The target is cytochrome c maturation protein CcmE, from an FCB group bacterium: MSSNKKVQVKGEWIKEKESTFDVSKSQFTFYMKDDNDQEVKVVYDGAKPNNFEIADAIVIKGRYQDGYFHANEILTKCPSKYEGTSETVKKTL

The starting binder is a nanobody, numbered sequentially along its chain: EVQLVESGGGLVQAGESLRLSCAASGSISRYEVVGWYRQPPGKQREGVAAILNDGTLAYAESVKGRFAISKANAKNTVYLQMNSLRPEDTAVYYCKVSRGFEKYWGQGTQVTVSS

Predicted starting complex, target first:
Amino acid sequence: MSSNKKVQVKGEWIKEKESTFDVSKSQFTFYMKDDNDQEVKVVYDGAKPNNFEIADAIVIKGRYQDGYFHANEILTKCPSKYEGTSETVKKTL
Amino acid sequence: EVQLVESGGGLVQAGESLRLSCAASGSISRYEVVGWYRQPPGKQREGVAAILNDGTLAYAESVKGRFAISKANAKNTVYLQMNSLRPEDTAVYYCKVSRGFEKYWGQGTQVTVSS
Repeated sequence: MSSNKKVQVKGEWIKEKESTFDVSKSQFTFYMKDDNDQEVKVVYDGAKPNNFEIADAIVIKGRYQDGYFHANEILTKCPSKYEGTSETVKKTL
Repeated sequence: EVQLVESGGGLVQAGESLRLSCAASGSISRYEVVGWYRQPPGKQREGVAAILNDGTLAYAESVKGRFAISKANAKNTVYLQMNSLRPEDTAVYYCKVSRGFEKYWGQGTQVTVSS
């Protein structure tokens, strides 16, 4: 854990690993693999994004903590607009 | 910024029901988590029930099967139906909406359950 700097991490959701919502903390926990194939545990202050399961990639914004990444924003990227009834919006922070 | 006002609290006997309402000053549909928390006397605030942005309902184990959360987006209102109330449900109940670091709380409504 080198710093409390806000950073962006791009990668892919690891669907095979557990993801959970904790009502007491209002937090969504999941795992992703970053662009360097490193597994990152993510704790997000919100719910699973609506188009999370169809996204090709995700970008999270937040800070590294001891043993996890604390995210305040998740952006999802879709390979094309068709993939569902939802719109995936890329937003670089 | 949204403002939240809770109502519907009161004094009831164990086994009775209450329905709480939370009126929001603006749209609640943009928030990823909309829910209820409570603070029992002398204890820290704890989460009770939430509606997630995909419509999933989440409940604390201690209230599962007894409490039901719902909302009416057109009315900007969140509800908590509390059935089979117990003395340990005595608390100030707070409405909360959140998305990321953005969080807004109501002022709270007192629920007292006598045995």

The site combines target strand residues, including Phe21, Ser26, Tyr44 and Asn72, with loop residues such as Val23 and Asp45 to Ala47. In the nanobody's CDR1, Glu32 hydrogen-bonds to Tyr44, while Val33 joins Leu52 and Ala58 of CDR2 around Phe21. Framework Tyr37 hydrogen-bonds to Ser26. In CDR3, Gly100 pairs its backbone with that of Asp45, and Phe101 rests against Asn72. All structures and binding outcomes here are predictions from modelled complexes, not measurements.

The first round puts arginine in place of Lys96 in CDR3, and the modelled interaction gets much stronger. Lysine only grazes the target's Ser26, whereas arginine hydrogen-bonds to it, probably helped by its longer reach and broad guanidinium group. The binder's Phe101 also gains a backbone hydrogen bond with target Asn72. This design becomes the current lead.

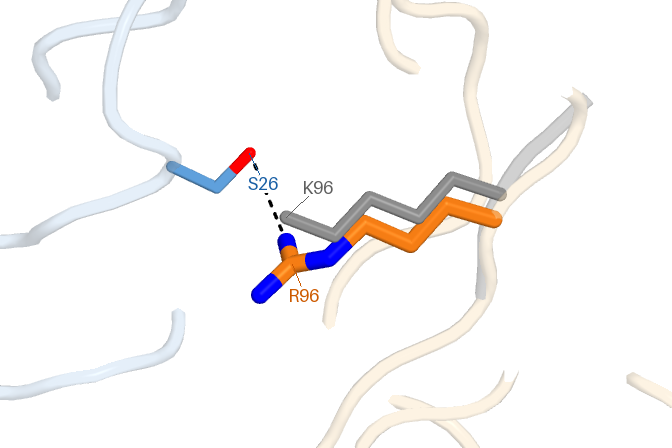
Arginine in place of Lys96 near Ser26, with the old side chain gray, the new one orange and target residues blue. The close-ups each come from a single predicted structure, whose polar contacts are dashed; some don't hold up in repeat predictions, and the text doesn't count them.

With asparagine in place of Gly100 in CDR3, predicted binding is much weaker. The backbone bond to target Asp45 gives way to one with Tyr44. Elsewhere, the binder's Glu32 loses a hydrogen bond to the backbone of Ala47, and its Lys103 no longer lies against Asp45. A side chain here seems to disturb how the loop sits, and the lead keeps glycine.

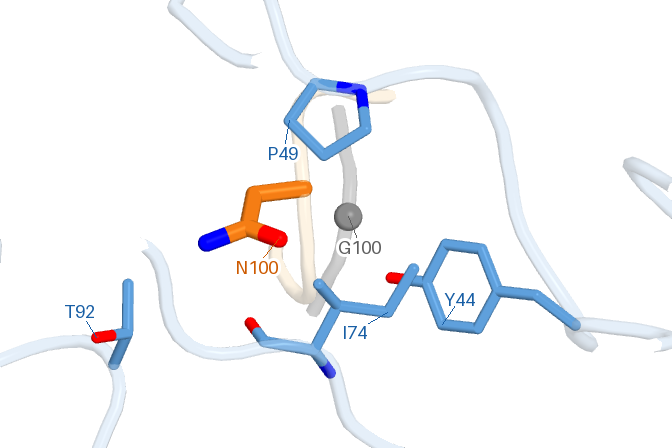
Asparagine in place of Gly100, with the old binder laid onto the new pose, and target Tyr44, Pro49, Ile74 and Thr92.

Next comes serine in place of Gly100, which is far inferior by the score. Serine only brushes target Tyr44 and Ile74, and the Asp45 bond disappears, along with the bonds from binder Glu32 to Ala47 and binder Phe101 to Asn72. Even a small side chain is costly, which suggests a need for glycine's compactness or its unusual backbone freedom.

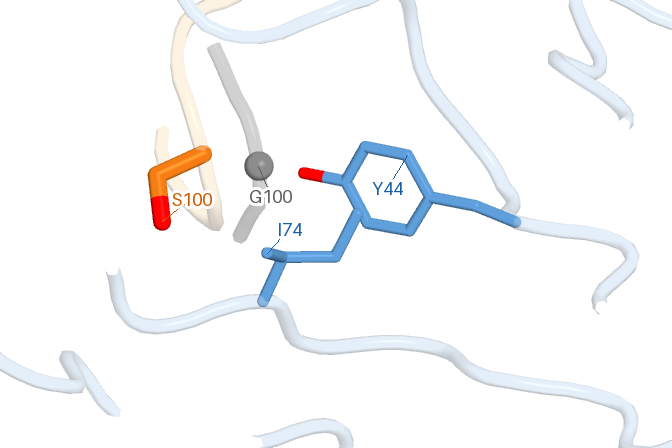
Serine in place of Gly100, with the old binder laid onto the new pose, and target Tyr44 and Ile74.

Given asparagine in place of Ala58 in CDR2, the nanobody is predicted to bind more tightly. Both residues lie against target Phe21 and Val23, and the binder's Tyr37 now also nestles against Ser26. The larger side chain may fill the edge of this hydrophobic patch better, though its unchanged partners leave the reason uncertain. Asn58 joins the current lead.

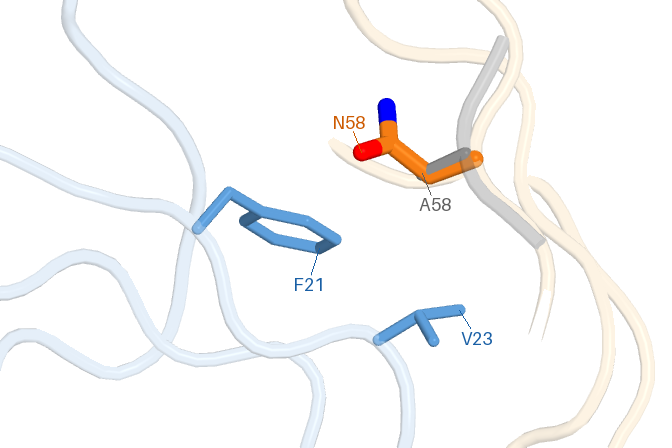
Asparagine in place of Ala58, beside target Phe21 and Val23.

The fifth round pairs aspartate in place of Glu32 in CDR1 with serine in place of Asn53 in CDR2, and predicted binding is far weaker. In the lead, Glu32 hydrogen-bonds to target Tyr44 and the Ala47 backbone, while Asn53 bonds to Asn50 and the Lys48 backbone. The variant has no reliable placement on the target. Shorter side chains may fall short of these partners, but the two effects cannot be separated.

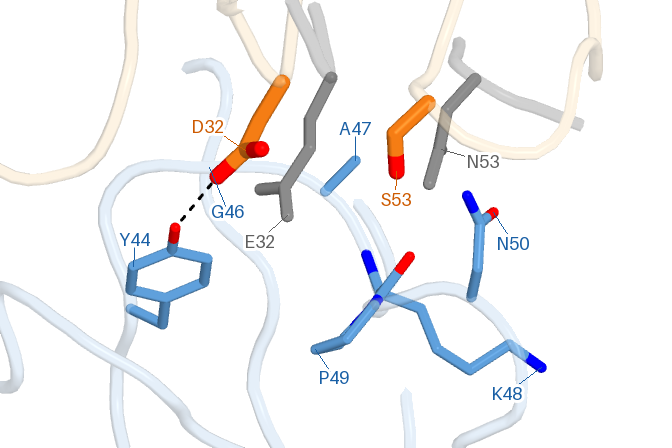
Aspartate in place of Glu32 and serine in place of Asn53, with target Tyr44 and Gly46 to Asn50.

Glutamine in place of Lys103 in CDR3 makes the modelled interaction much weaker. Lysine lies against target Asp45 and forms a salt bridge with it, which neutral glutamine cannot do. No dependable complex emerges, suggesting that this charge pair helps anchor the loop.

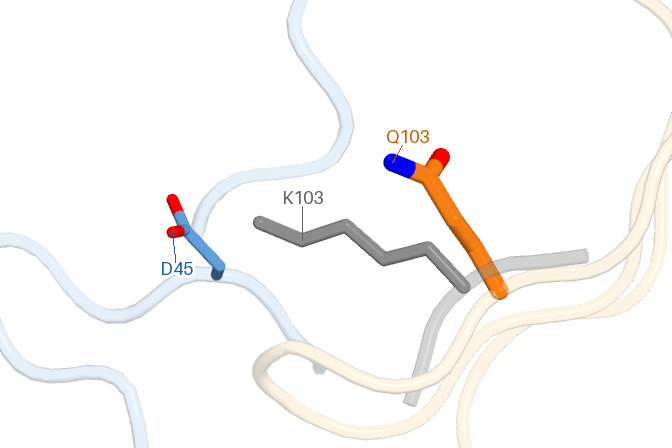
Glutamine in place of Lys103, with target Asp45.

With glutamate in place of Arg30 in CDR1, the design is predicted to bind far more weakly. Neither residue touches the target consistently, so local contacts do not explain this. The losses lie elsewhere: binder Tyr37 gives up its bond to the Lys25 backbone and its packing against Ser26, and binder Gly100 lets go of Asp45. The lead retains Arg30.

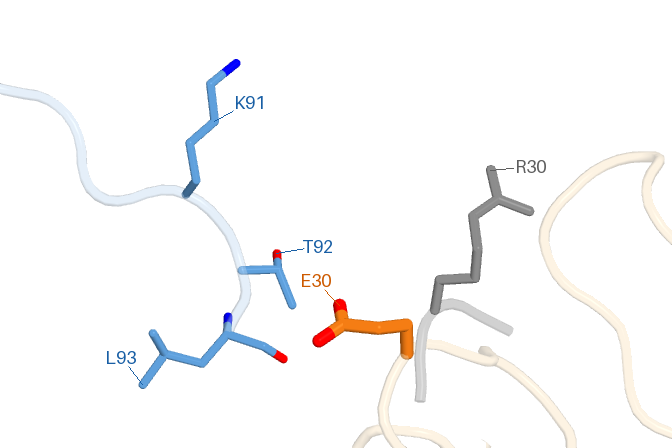
Glutamate in place of Arg30, with target Lys91, Thr92 and Leu93.

Round eight tries tyrosine in place of Glu32 and alanine in place of Gly100, a combination far inferior by the score. The original residues hold target Tyr44, Asp45 and Ala47 through hydrogen bonds, and the variant cannot be positioned with confidence. Added bulk at either position could crowd this stretch.

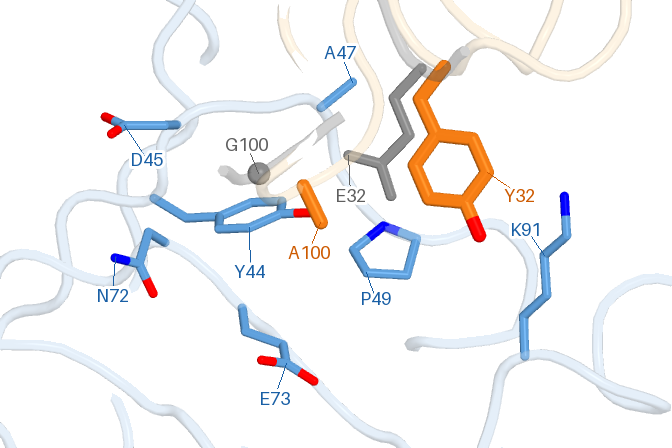
Tyrosine in place of Glu32 and alanine in place of Gly100, laid onto the earlier design's pose, with target residues including Tyr44, Asp45 and Ala47.

Within CDR2, isoleucine in place of Leu52 and proline in place of Asn53 leave predicted binding much weaker. Leu52 normally sits against target Phe21 and Ala47, but here no trustworthy arrangement is found. Isoleucine branches closer to the backbone, and proline restricts the loop while lacking the amide that bonds to target Lys48 and Asn50. Either could be responsible.

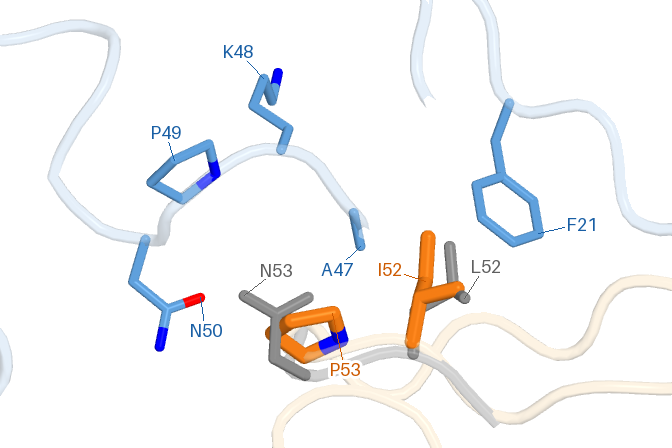
Isoleucine in place of Leu52 and proline in place of Asn53, laid onto the earlier design's pose, with target Phe21 and Ala47 to Asn50.

Asparagine in place of Gly100 returns, now in the lead carrying Asn58, and the modelled interaction gets far weaker. Asparagine hydrogen-bonds to target Tyr44 and the Ile74 backbone and touches Glu73. Yet the backbone pairing with Asp45 is gone, and binder Tyr37 loses its Lys25 bond and its Ser26 packing. New contacts apparently do not repay the disruption of existing ones.

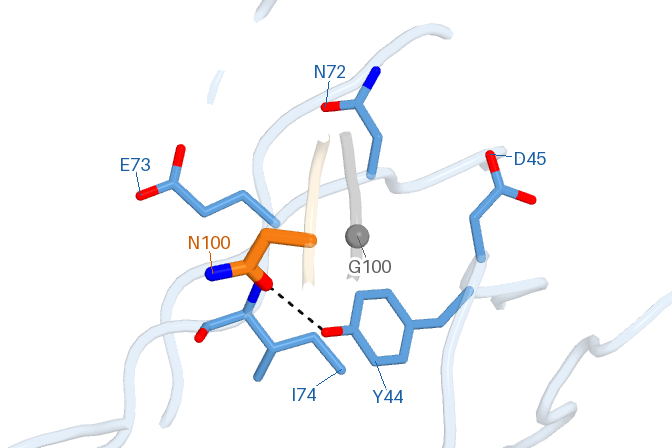
Asparagine in place of Gly100, with target Tyr44, Asp45 and Asn72 to Ile74.

Round eleven introduces lysine in place of Arg99 and arginine in place of Phe101, both in CDR3, and predicted binding is stronger. Position 99 only skims target Tyr44 and Asp45, before and after. Arg101 preserves phenylalanine's backbone bond and packing with target Asn72 and adds a salt bridge to Glu73, although it also approaches the like-charged Lys6. The bridge is a plausible source of the gain, but neither change is tested alone. Both enter the current lead.

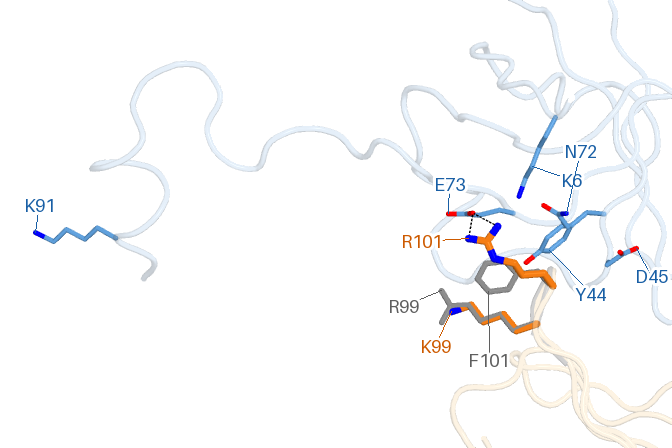
Lysine in place of Arg99 and arginine in place of Phe101, with target residues including Lys6, Asp45, Asn72 and Glu73.

A variant with tyrosine in place of Val33 and glutamate in place of Asn53 is predicted to bind much more weakly. Val33 fits against target Phe21 and Gly46, where a large ring may lack room. Glutamate, unlike asparagine, has no side-chain donor for the target's Lys48 backbone. The binding geometry is uncertain, so both explanations remain tentative.

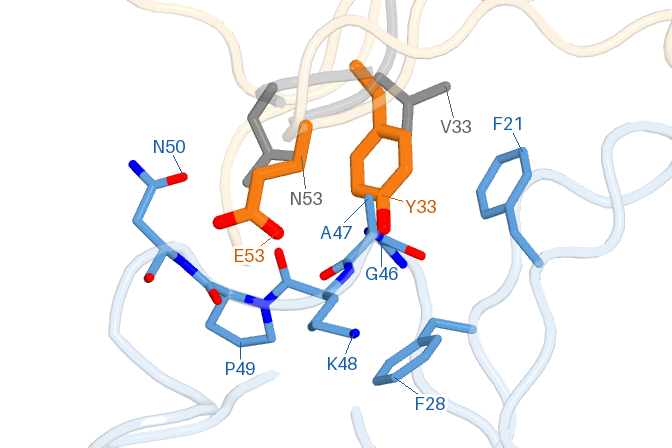
Tyrosine in place of Val33 and glutamate in place of Asn53, laid onto the earlier design's pose, with target Phe21, Phe28 and Gly46 to Asn50.

Leucine in place of Glu32, together with lysine in place of Arg101, is far inferior by the score. Leucine's side chain cannot make glutamate's hydrogen bonds to target Tyr44 and Ala47, while lysine keeps the positive charge that faces target Glu73. That makes position 32 the likelier cause, but no reliable complex is available to check.

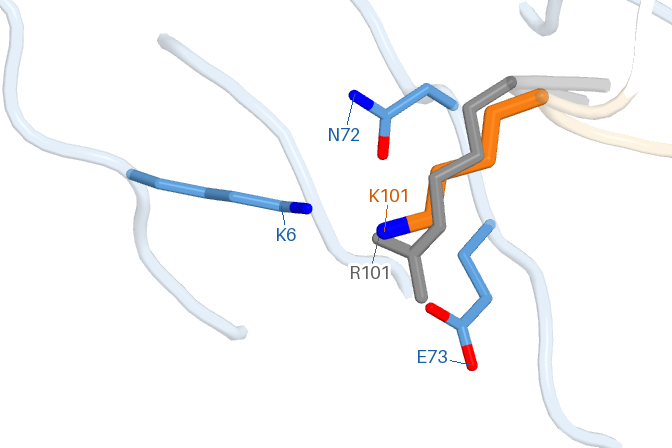
Lysine in place of Arg101, laid onto the earlier design's pose, with target Lys6, Asn72 and Glu73.

When tyrosine in place of Glu32 is the only change, predicted binding is much weaker. The model no longer settles on a convincing placement, so this change is damaging even with Gly100 intact. Alongside the aspartate and leucine variants, it suggests that target Tyr44 and Ala47 suit glutamate's particular combination of length and hydrogen bonding.

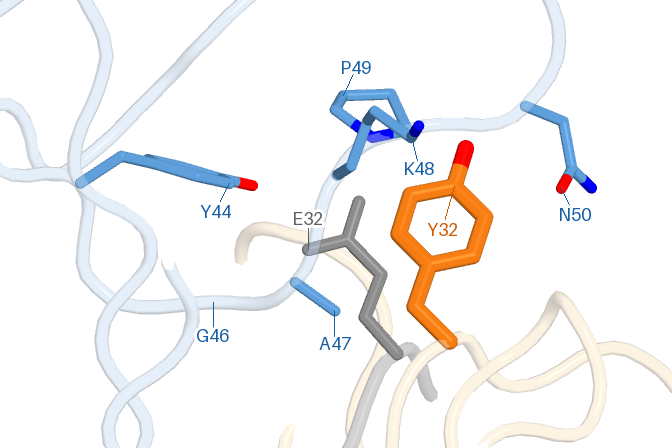
Tyrosine in place of Glu32, with target Tyr44 and Gly46 to Asn50.

Round fifteen exchanges basic residues, with lysine in place of Arg96 and arginine in place of Lys103, and the modelled interaction gets much weaker. Lys96 gives up the hydrogen bond to target Ser26, reversing the first round. Arg103 keeps the salt bridge to target Asp45 but loses the close packing. Binder Val33 gains contact with Ala47, while binder Tyr37 loses its Lys25 bond. Preserving charge is evidently not enough.

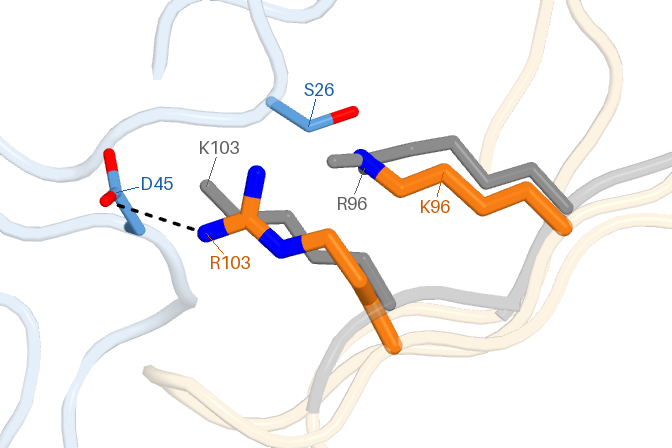
Lysine in place of Arg96 and arginine in place of Lys103, with target Ser26 and Asp45.

With methionine in place of Leu52 and glutamine in place of Arg96, the nanobody is predicted to bind far more weakly. Its position on the target is unresolved. Flexible methionine may fit target Phe21 and Ala47 less snugly than leucine, and glutamine may be too short to reach Ser26 as arginine does.

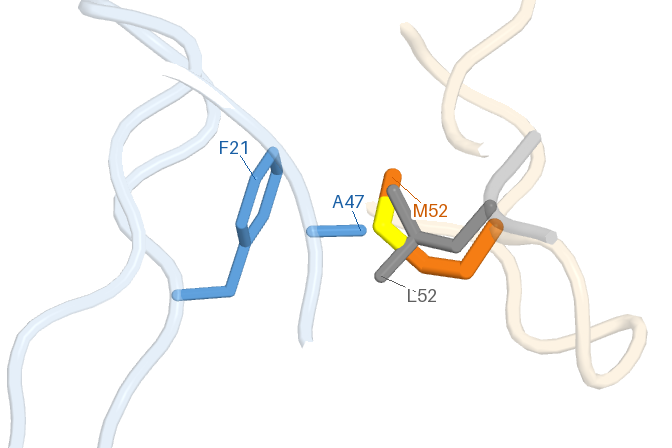
Methionine in place of Leu52, with target Phe21 and Ala47.

Putting aspartate in place of both Asn53 and Gly100 makes predicted binding much weaker. No credible complex forms in the model. Position 53 loses the amide that serves target Lys48 and Asn50, and position 100 gains a side chain, this time an acidic one near the target's own Asp45. Their separate costs are unknown.

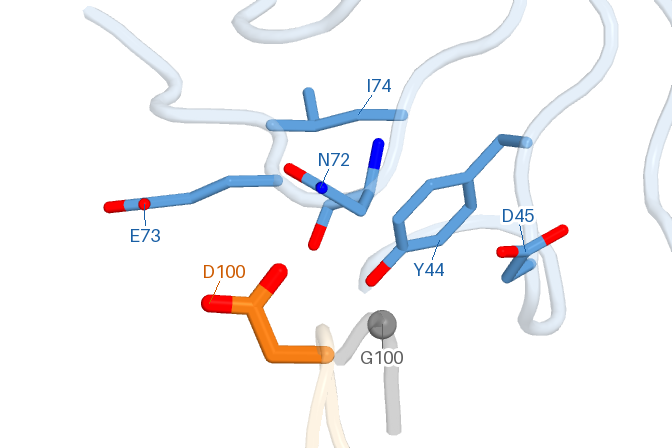
Aspartate in place of Gly100, laid onto the earlier design's pose, with target Tyr44, Asp45 and Asn72 to Ile74.

Threonine in place of Asn53, combined with histidine in place of Lys103, is far inferior by the score. Threonine trades asparagine's hydrogen bonds for glancing contact with target Ala47, Lys48 and Asn50. Histidine, shorter than lysine and mostly uncharged, makes no lasting contact, so the salt bridge to target Asp45 is lost. The bond from binder Arg96 to Ser26 goes too, and the lead is unchanged.

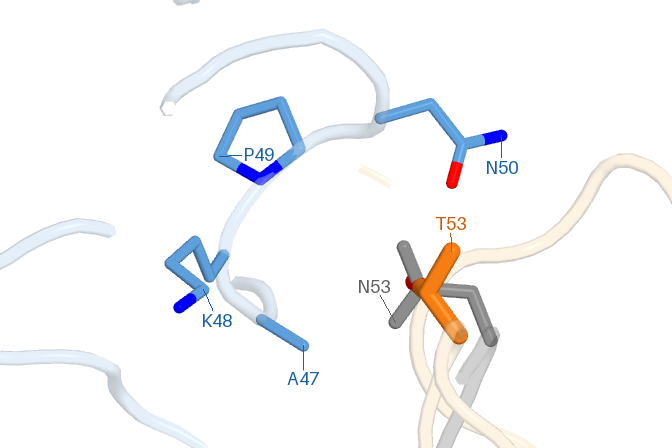
Threonine in place of Asn53, with target Ala47 to Asn50.

The best design overall is the lead from round eleven, carrying Asn58, Arg96, Lys99 and Arg101. Its interface is modelled with confidence, and it is predicted to bind far more tightly than the starting nanobody: EVQLVESGGGLVQAGESLRLSCAASGSISRYEVVGWYRQPPGKQREGVAAILNDGTLNYAESVKGRFAISKANAKNTVYLQMNSLRPEDTAVYYCRVSKGREKYWGQGTQVTVSS

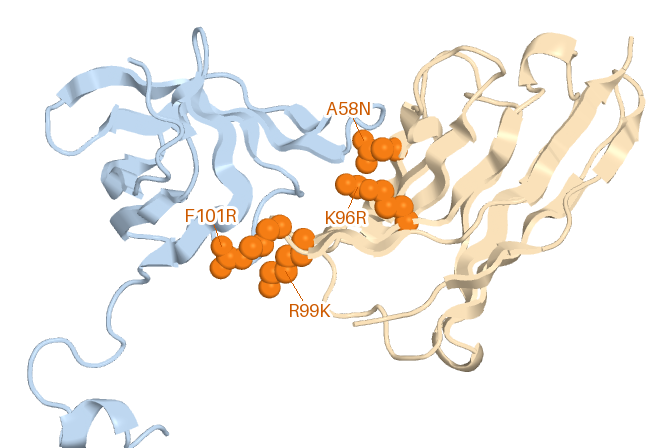
The final complex, with the target pale blue, the binder pale orange and side chains that differ from the start as orange spheres.

Against this target, the predictions favor a precisely fitted polar grip on the stretch from Tyr44 to Asn50. On the binder, that means glutamate at 32 for Tyr44 and Ala47, glycine at 100 for the Asp45 backbone, and lysine at 103 for the Asp45 carboxylate. Asparagine at 53 appears to suit Lys48 and Asn50, though it is never changed alone.

Around that core, the predictions favor arginine at binder position 96 for target Ser26, supported by framework Tyr37 and by a backbone bond from binder Gly47 to target Ser24. Target Phe21 is covered by the binder's hydrophobic Val33 and Leu52, with asparagine preferred to alanine at 58. Arginine at 101, tested alongside Lys99, complements target Asn72 and Glu73. The changes to avoid are adding a side chain at 100, replacing Glu32, removing the positive charge at 103 and making position 30 acidic. Even substitutions that keep the charge call for caution, because reach and shape appear to matter too.